Our target is a DUF3828 domain-containing protein from Acinetobacter: MIYHSKNTFKKIFLTTTILFSSSISFAEQCLSPQKLTEQMYKKHFSGRNDDVKPLASTSIQNLEKYLTKPLAKKIDNDNKCQTKTQMLCNLEFDILTDAQDSPEKPRYNITQISNTQVNVMISGVDYKKKITLKFAQENGCSKISDILYPTHQSLNHLLK

We start from this 91-residue minibinder: DEHYDDFIRFLRRLFHGVHSRAFREAFAALEEAARDYQRDDDDQDRRHLKRRMRFLLRKLFDLADDHDGHHVSPRNRRTARRLLRELERAR

Predicted structure:
Amino acid sequence: MIYHSKNTFKKIFLTTTILFSSSISFAEQCLSPQKLTEQMYKKHFSGRNDDVKPLASTSIQNLEKYLTKPLAKKIDNDNKCQTKTQMLCNLEFDILTDAQDSPEKPRYNITQISNTQVNVMISGVDYKKKITLKFAQENGCSKISDILYPTHQSLNHLLK
Amino acid sequence: DEHYDDFIRFLRRLFHGVHSRAFREAFAALEEAARDYQRDDDDQDRRHLKRRMRFLLRKLFDLADDHDGHHVSPRNRRTARRLLRELERAR
């Protein structure tokens, strides 16, 4: 009877683990909604007195760093519309500030509300606006899927 | 019109020394759009002309930024946009 116990110990259930879970390492390149928002606004305001272009006027590749592909595509299409018509199309304001002019002495405060929402309070001389960023998962990373302005308009709705 | 003159005169001072062909064409287009805006009574036409004037002003800033040795301060950009808004609100 006891010689059966030696055969029982030869079961090899544990060798198949997970040691291959190293495939998860790609996720370490994703920023949280808070950090993505901080990076985006830091870049936006870092060179406002220099030749840093507004986010909405940048390439689709640069838009996709922060935005979901569907939203980035809508903005890129609006850029193409402006080039073709030589007039503003749907976007008549800065998508990150809801302003036509850069605020003087701008400050911003970023507050993550949830995994899908970040609030940005932008203030300056005679300027105060709350911008709401909505987030969705795209290829395992959080990206901005919509922007809500104080007028209750969404960026997706404005872009049609 | 005083608003048209104020706007265009300020822009000529602001962009002094910018000589590219693309810049001259965009500036001429902005002058024409602003004149048409002042003469047009139709609300839809005026809305389209606003979008055109705002685009052309942005294009002028972009073209000036690309011009070696030229820099437009944020204060001057705000002043130009304010003068455009004053023109847009004037009759």

The site lies mostly on target loops. The binder's third helix rests against the target's Gln86, Met87 and Leu88 and reaches Glu92, while its fourth helix faces the target's acidic Asp101 and Glu104. Every structure and binding effect here is computed, not measured. Each mutant is compared with its parent, the best design so far.

## Mutant 1: positions 51 and 74

We begin with tryptophan in place of Arg51 and asparagine in place of Pro74. Arg51 lies against the target's Met87 and Leu88 and forms a salt bridge with Glu92; Pro74 touches the target's Asn49. With these introduced, predicted affinity falls sharply. No reliable complex emerges, perhaps because a bulky, neutral ring cannot stand in for a flexible cation, and we keep the starting design.

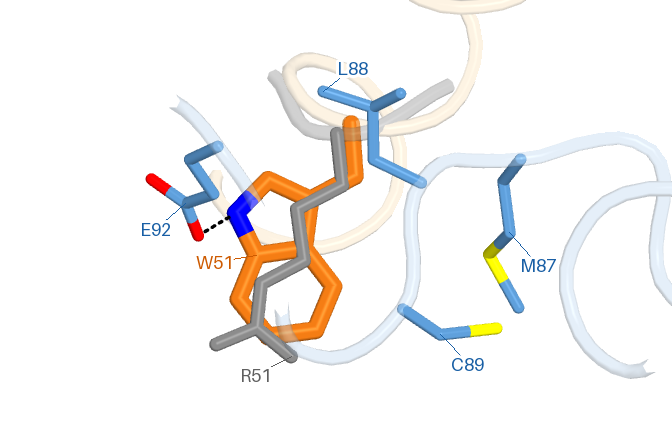
Tryptophan in place of Arg51, with the old side chain gray, the new one orange, and target residues Met87, Leu88, Cys89 and Glu92 blue. Only one of the repeated predictions is pictured each time, with dashes for its possible hydrogen bonds; the text follows the consensus of the predictions, so the two can differ.

## Mutant 2: positions 52 and 65

Next come histidine in place of Arg52, which hydrogen-bonds to the target's Gln86 backbone, and asparagine in place of Asp65, which has no lasting contact. The pair weakens predicted binding. Histidine keeps the hydrogen bond and Asn65 grazes the target's Asp51, so the contacts don't explain the loss.

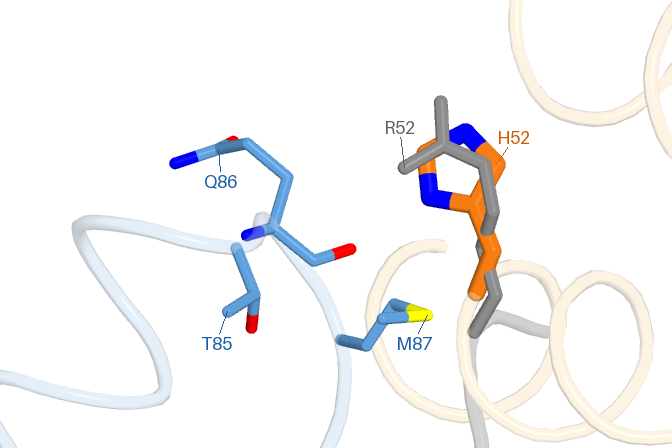
Histidine in place of Arg52, beside target residues Thr85, Gln86 and Met87.

## Mutant 3: positions 54 and 58

Now take lysine in place of Arg54 and glutamate in place of Arg58. Arg54 touches the target's Leu88 and pairs with Glu92; Arg58 only skims the surface. This binder may well hold less avidly, the prediction says. Lys54 trades the salt bridge for a hydrogen bond to the target's Gln100, and Glu58 finds no partner. Losing positive charge near an acidic site may contribute.

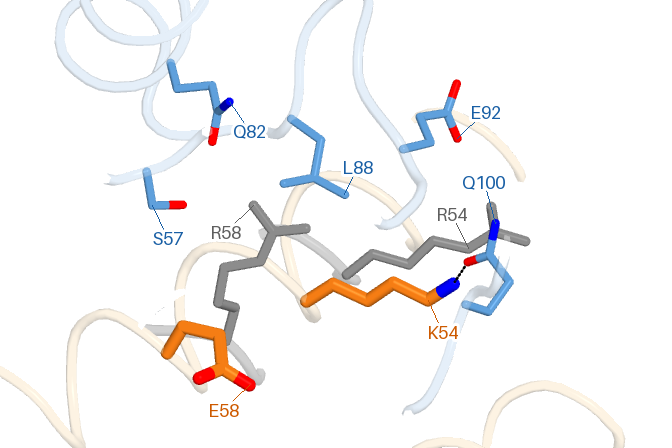
Lysine in place of Arg54 and glutamate in place of Arg58, with target residues Leu88, Glu92 and Gln100.

## Mutant 4: positions 13 and 74

Here we have glutamate in place of Arg13, outside the interface, and arginine in place of Pro74, which rests on the target's Asn49. Predicted affinity rises, and both substitutions carry forward. Arg74 only brushes the target around Asp50, but the binder's Arg77 gains a salt bridge to the target's Asp51. Extra positive charge plausibly suits this acidic patch, though neither substitution is tested alone.

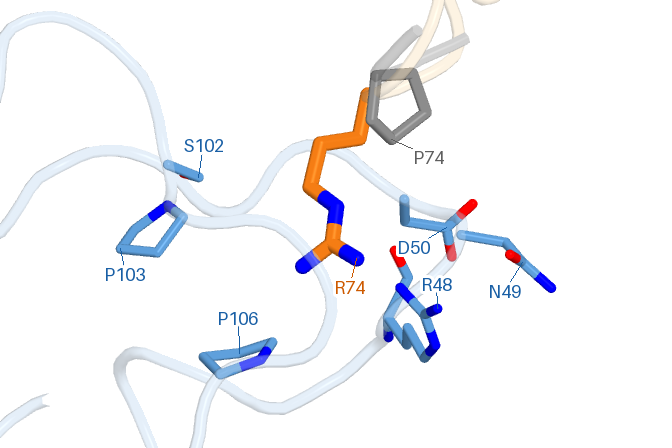
Arginine in place of Pro74, near target residues Arg48, Asn49, Asp50 and Ser102.

## Mutant 5: positions 55 and 77

Consider serine in place of Phe55 and lysine in place of Arg77. The ring nestles among the target's Gln82, Gln86, Met87 and Leu88, while Arg77 pairs with the target's Asp51. These substitutions greatly weaken predicted binding, leaving no dependable complex. Lysine preserves the charge, so the lost ring is the likelier cause.

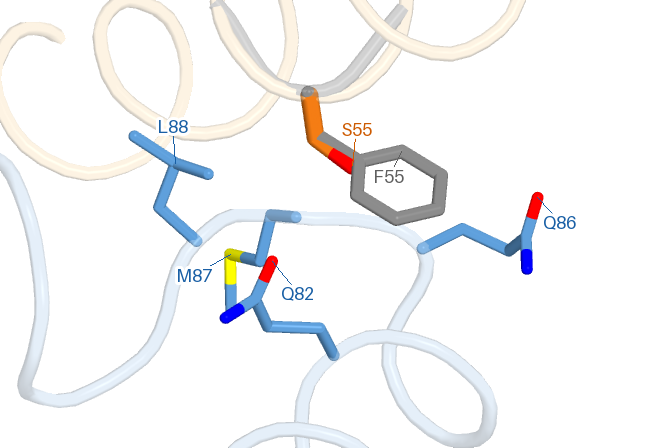
Serine in place of Phe55, laid onto the parent's pose, with target residues Gln82, Gln86, Met87 and Leu88.

## Mutant 6: positions 48 and 55

This mutant has methionine in place of His48, which grazes the target's Met87, and tyrosine in place of Phe55, in that same cluster. It may well bind more avidly, by the computation, and becomes the parent. Met48 settles against the target's Met87, and Tyr55 keeps the ring's contacts while hydrogen-bonding to the target's Gln86. Together these gains seem to outweigh the salt bridges lost by the binder's Arg51 and Arg77.

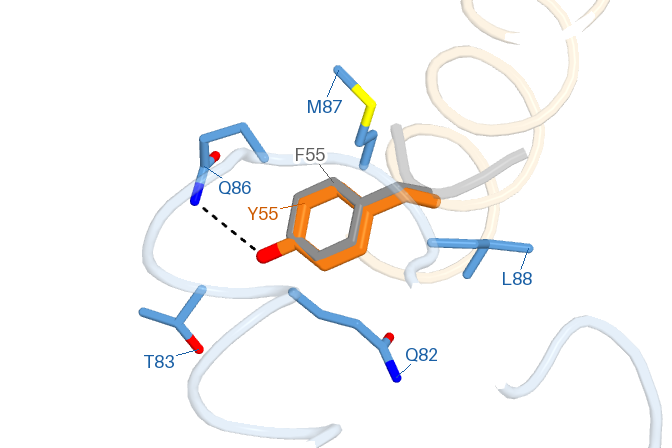
Tyrosine in place of Phe55, among target residues Gln82, Gln86, Met87 and Leu88.

## Mutant 7: positions 55 and 85

Next are leucine in place of Tyr55, with its packing and its bond to the target's Gln86, and histidine in place of Arg85, which pairs with the target's Asp101. With these introduced, computed affinity drops steeply, and no credible binding mode remains. Leucine lacks the flat ring, and histidine is short and mostly neutral, so both helices may lose a foothold.

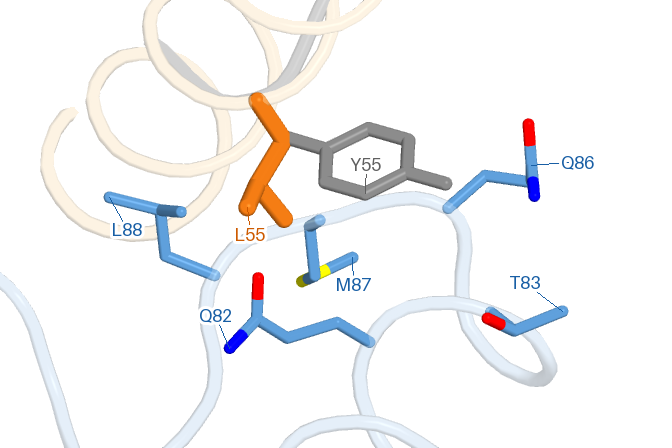
Leucine in place of Tyr55, laid onto the parent's pose, with target residues Gln82, Gln86, Met87 and Leu88.

## Mutant 8: positions 52 and 65

Now we see leucine in place of Arg52, the donor to the target's Gln86 backbone, and methionine in place of Asp65, still without a steady partner. The pair weakens modelled binding severely. Leu52 touches the target's Met87 but cannot supply the hydrogen bond, and Met65 hardly reaches the target. The binder's Arg51 also loses its backbone pairing with the target's Leu88, suggesting a loosened grip on that loop.

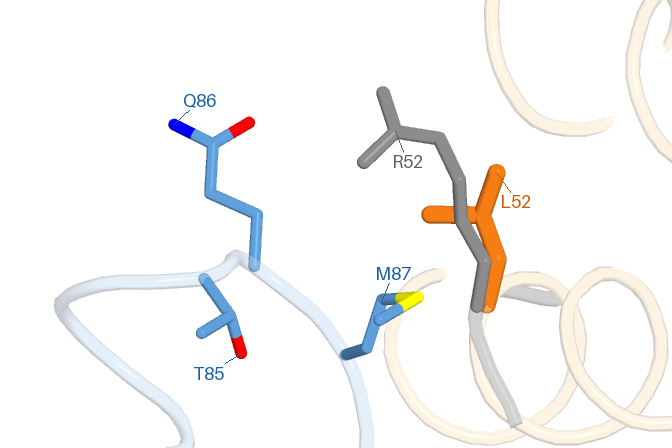
Leucine in place of Arg52, beside target residues Thr85, Gln86 and Met87.

## Mutant 9: positions 51 and 74

Take glutamine in place of Arg51, which lies along the target's Met87, Leu88 and Glu92, and valine in place of Arg74, whose backbone now bonds to the target's Asp50. The binder is expected to bind less avidly. Gln51 keeps the backbone pairing and hydrogen-bonds to the target's Glu92, while Val74 touches the target's Ser102. Removing two positive charges near acidic residues may be the cost.

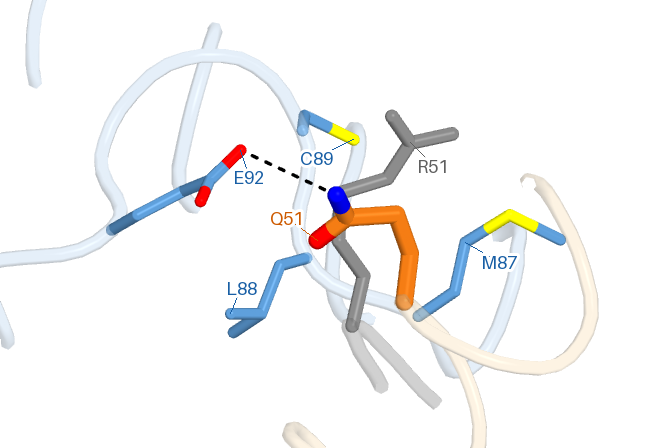
Glutamine in place of Arg51, with target residues Met87, Leu88 and Glu92.

## Mutant 10: positions 55 and 72

Here come methionine in place of Tyr55, set against the target's Gln86 loop, and serine in place of Val72, a binder loop residue that skims the target's Asp50. Predicted affinity falls a long way, with no trustworthy complex to inspect. Serine, leucine and methionine at 55 all accompany this result, which suggests a need for the ring, although each comes with a second substitution.

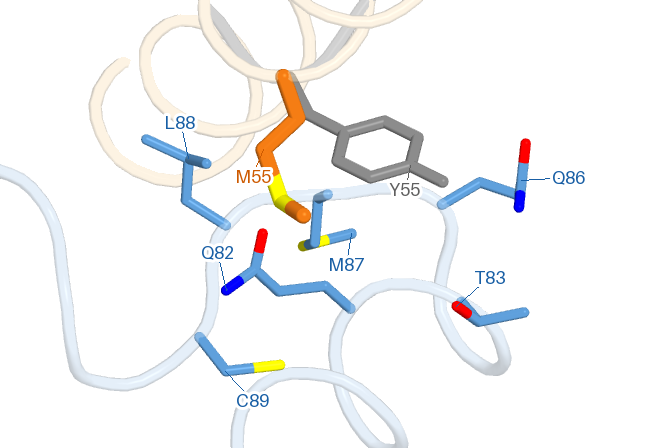
Methionine in place of Tyr55, laid onto the parent's pose, with target residues Gln82, Gln86, Met87 and Leu88.

## Mutant 11: positions 51 and 77

Consider lysine in place of Arg51, which bonds to the target's Leu88 backbone, and isoleucine in place of Arg77, now bonded to the target's Asp50 backbone. The pair strengthens predicted binding, and both carry forward.

Lys51 keeps the backbone pairing and restores the salt bridge to the target's Glu92, while Ile77 leans on the target's Arg48 and Asp51. The binder's Asp65 and Val72 also engage that arginine, and its Phe61 meets the target's Val52. This broader interface probably offsets two lost salt bridges, from Arg54 to the target's Glu92 and from Arg78 to its Glu104.

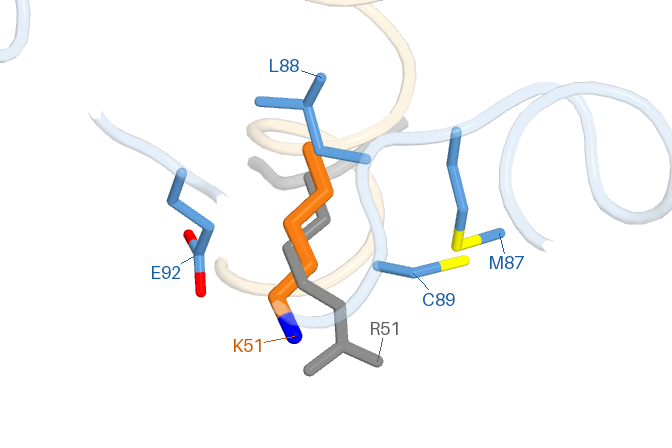
Lysine in place of Arg51, with target residues Met87, Leu88 and Glu92.

## Mutant 12: positions 52 and 78

Next come histidine in place of Arg52, still bonded to the target's Gln86, and lysine in place of Arg78, which now bridges to the target's Asp50 and Asp51 and bonds to Ser102. The computed binder may well hold less avidly. His52 keeps its bond, but Lys78 touches the target's Ser102 and Glu104 without either aspartate. Arginine's broad, forked tip seems better at serving several partners.

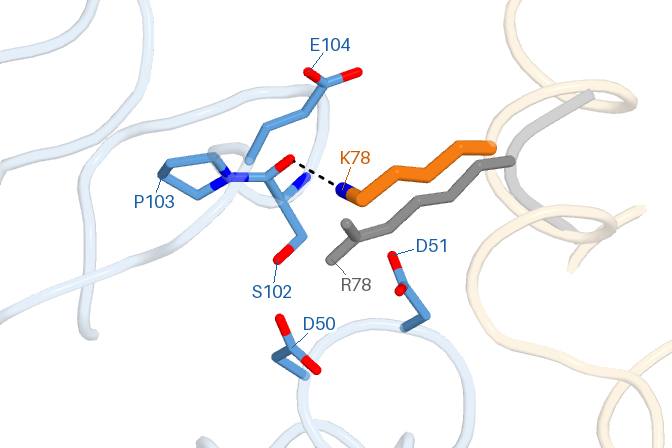
Lysine in place of Arg78, with target residues Asp50, Asp51, Ser102 and Glu104.

## Mutant 13: positions 74 and 81

This mutant has histidine in place of both Arg74 and Arg81. The first engages the target's Gly47, Arg48, Asp50 and Asp51; the second bonds to its Asp51 backbone. With these introduced, modelled affinity falls. His74 touches only the target's Gly47, His81 meets its Asp101, and the binder shifts, losing links to the target's Arg48 and Val52. Histidine probably lacks the reach and charge for this patch.

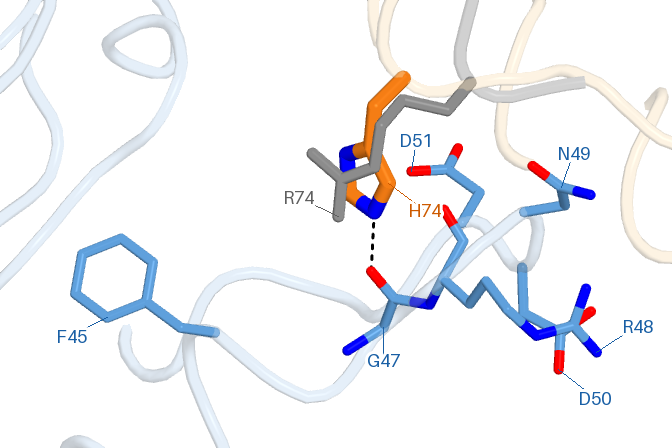
Histidine in place of Arg74, near target residues Gly47, Arg48, Asp50 and Asp51.

## Mutant 14: positions 51 and 52

Now take glutamate in place of Lys51, the partner of the target's Glu92, and serine in place of Arg52, which reaches the target's Gln86 backbone. These substitutions drastically weaken predicted binding, and no convincing complex forms. Glutamate would set one negative charge against another, and serine is probably too short for the hydrogen bond.

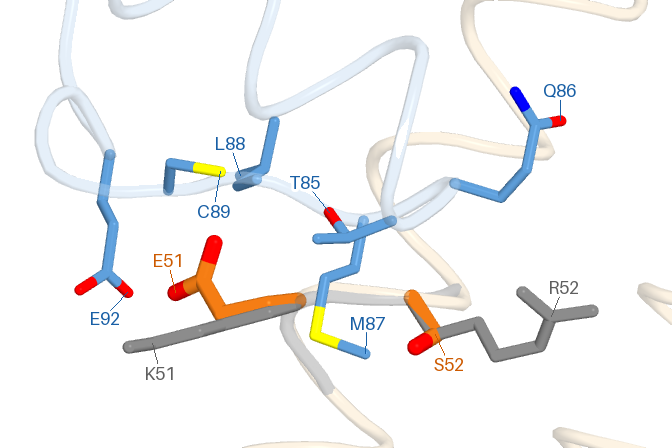
Glutamate in place of Lys51 and serine in place of Arg52, laid onto the parent's pose, with target residues Gln86, Leu88 and Glu92.

## Mutant 15: positions 52 and 59

Here we have lysine in place of Arg52 and tyrosine in place of Lys59. Both old residues hydrogen-bond to the target's Gln86. The binder is predicted to hold less avidly. Lys52 only brushes the loop, Tyr59 finds no steady contact, and the binder shifts, costing Tyr55 its own bond to that glutamine. These hydrogen bonds may help position the helix.

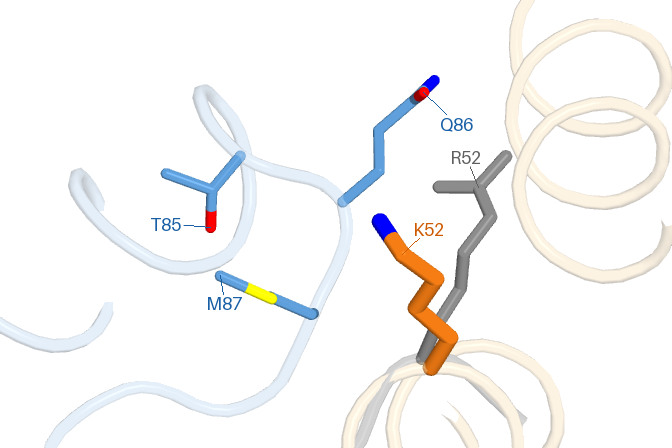
Lysine in place of Arg52, beside target residues Thr85, Gln86 and Met87.

## Mutant 16: positions 52 and 78

Consider tyrosine in place of Arg52, bonded to the target's Gln86, and glutamine in place of Arg78, paired with the target's Asp50 and Asp51. Predicted affinity falls sharply. Tyr52 touches the target's Gln86 without the hydrogen bond, and Gln78 bonds to its Ser102 backbone but cannot form salt bridges. Losses on both helices likely add up.

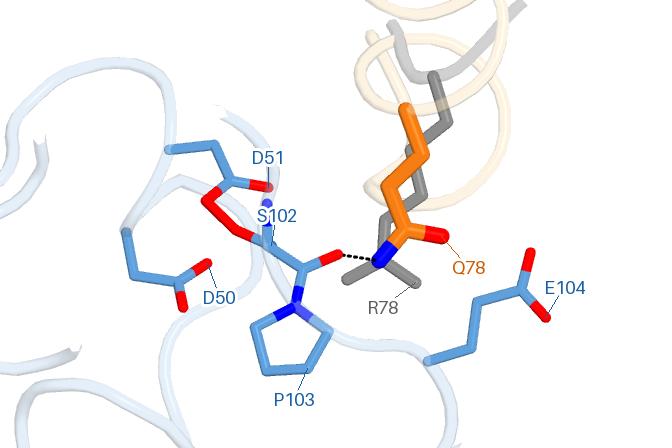
Glutamine in place of Arg78, with target residues Asp50, Asp51 and Ser102.

## Mutant 17: positions 58 and 78

Next are tyrosine in place of Arg58, which skims the target's Val52, Ser57 and Gln82, and asparagine in place of Arg78, with its two aspartate partners. The pair weakens computed binding. Tyr58 gains packing and hydrogen bonds around the target's Val52 and Ser57, but Asn78 holds only the target's Ser102 backbone, and the binder's Phe61 loses its contact. The missing salt bridges may outweigh the gains.

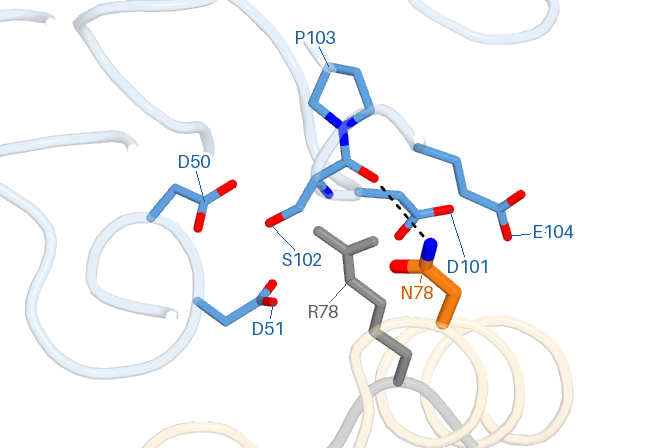
Asparagine in place of Arg78, with target residues Asp50, Asp51 and Ser102.

## What this target wants

The best design is mutant 11, predicted to bind far better than the start. It carries Glu13, Met48, Lys51, Tyr55, Arg74 and Ile77: DEHYDDFIRFLRELFHGVHSRAFREAFAALEEAARDYQRDDDDQDRRMLKKRMRYLLRKLFDLADDHDGHHVSRRNIRTARRLLRELERAR

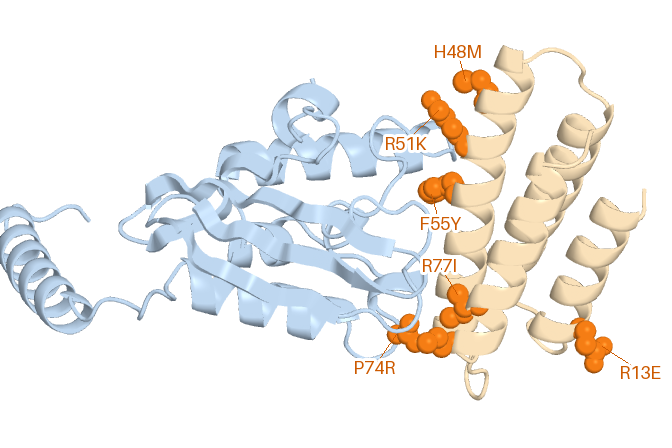
The final complex, with the target pale blue, the binder pale orange, and side chains that differ from the start as orange spheres.

Because substitutions come in pairs, preferences at single positions are inferences. On the third helix, the predictions favor an aromatic ring at 55, with tyrosine adding a bond to the target's Gln86, and a slender cation at 51, where lysine lies along the target's Met87 and Leu88 and reaches Glu92. Met48 and Arg54 add packing, while Arg52 and Lys59 hydrogen-bond to the target's Gln86.

On the fourth helix, the predictions favor arginines at 74 and 78 for the target's Asp50 and Asp51, supported by Arg81 and Arg85, with room for nonpolar isoleucine at 77.

They argue against removing the ring at 55, putting tryptophan or an acid at 51, replacing Arg52, or shortening those fourth-helix arginines. In these models, the target favors close packing around its Met87 and Leu88, and long, positively charged side chains that reach its acidic residues.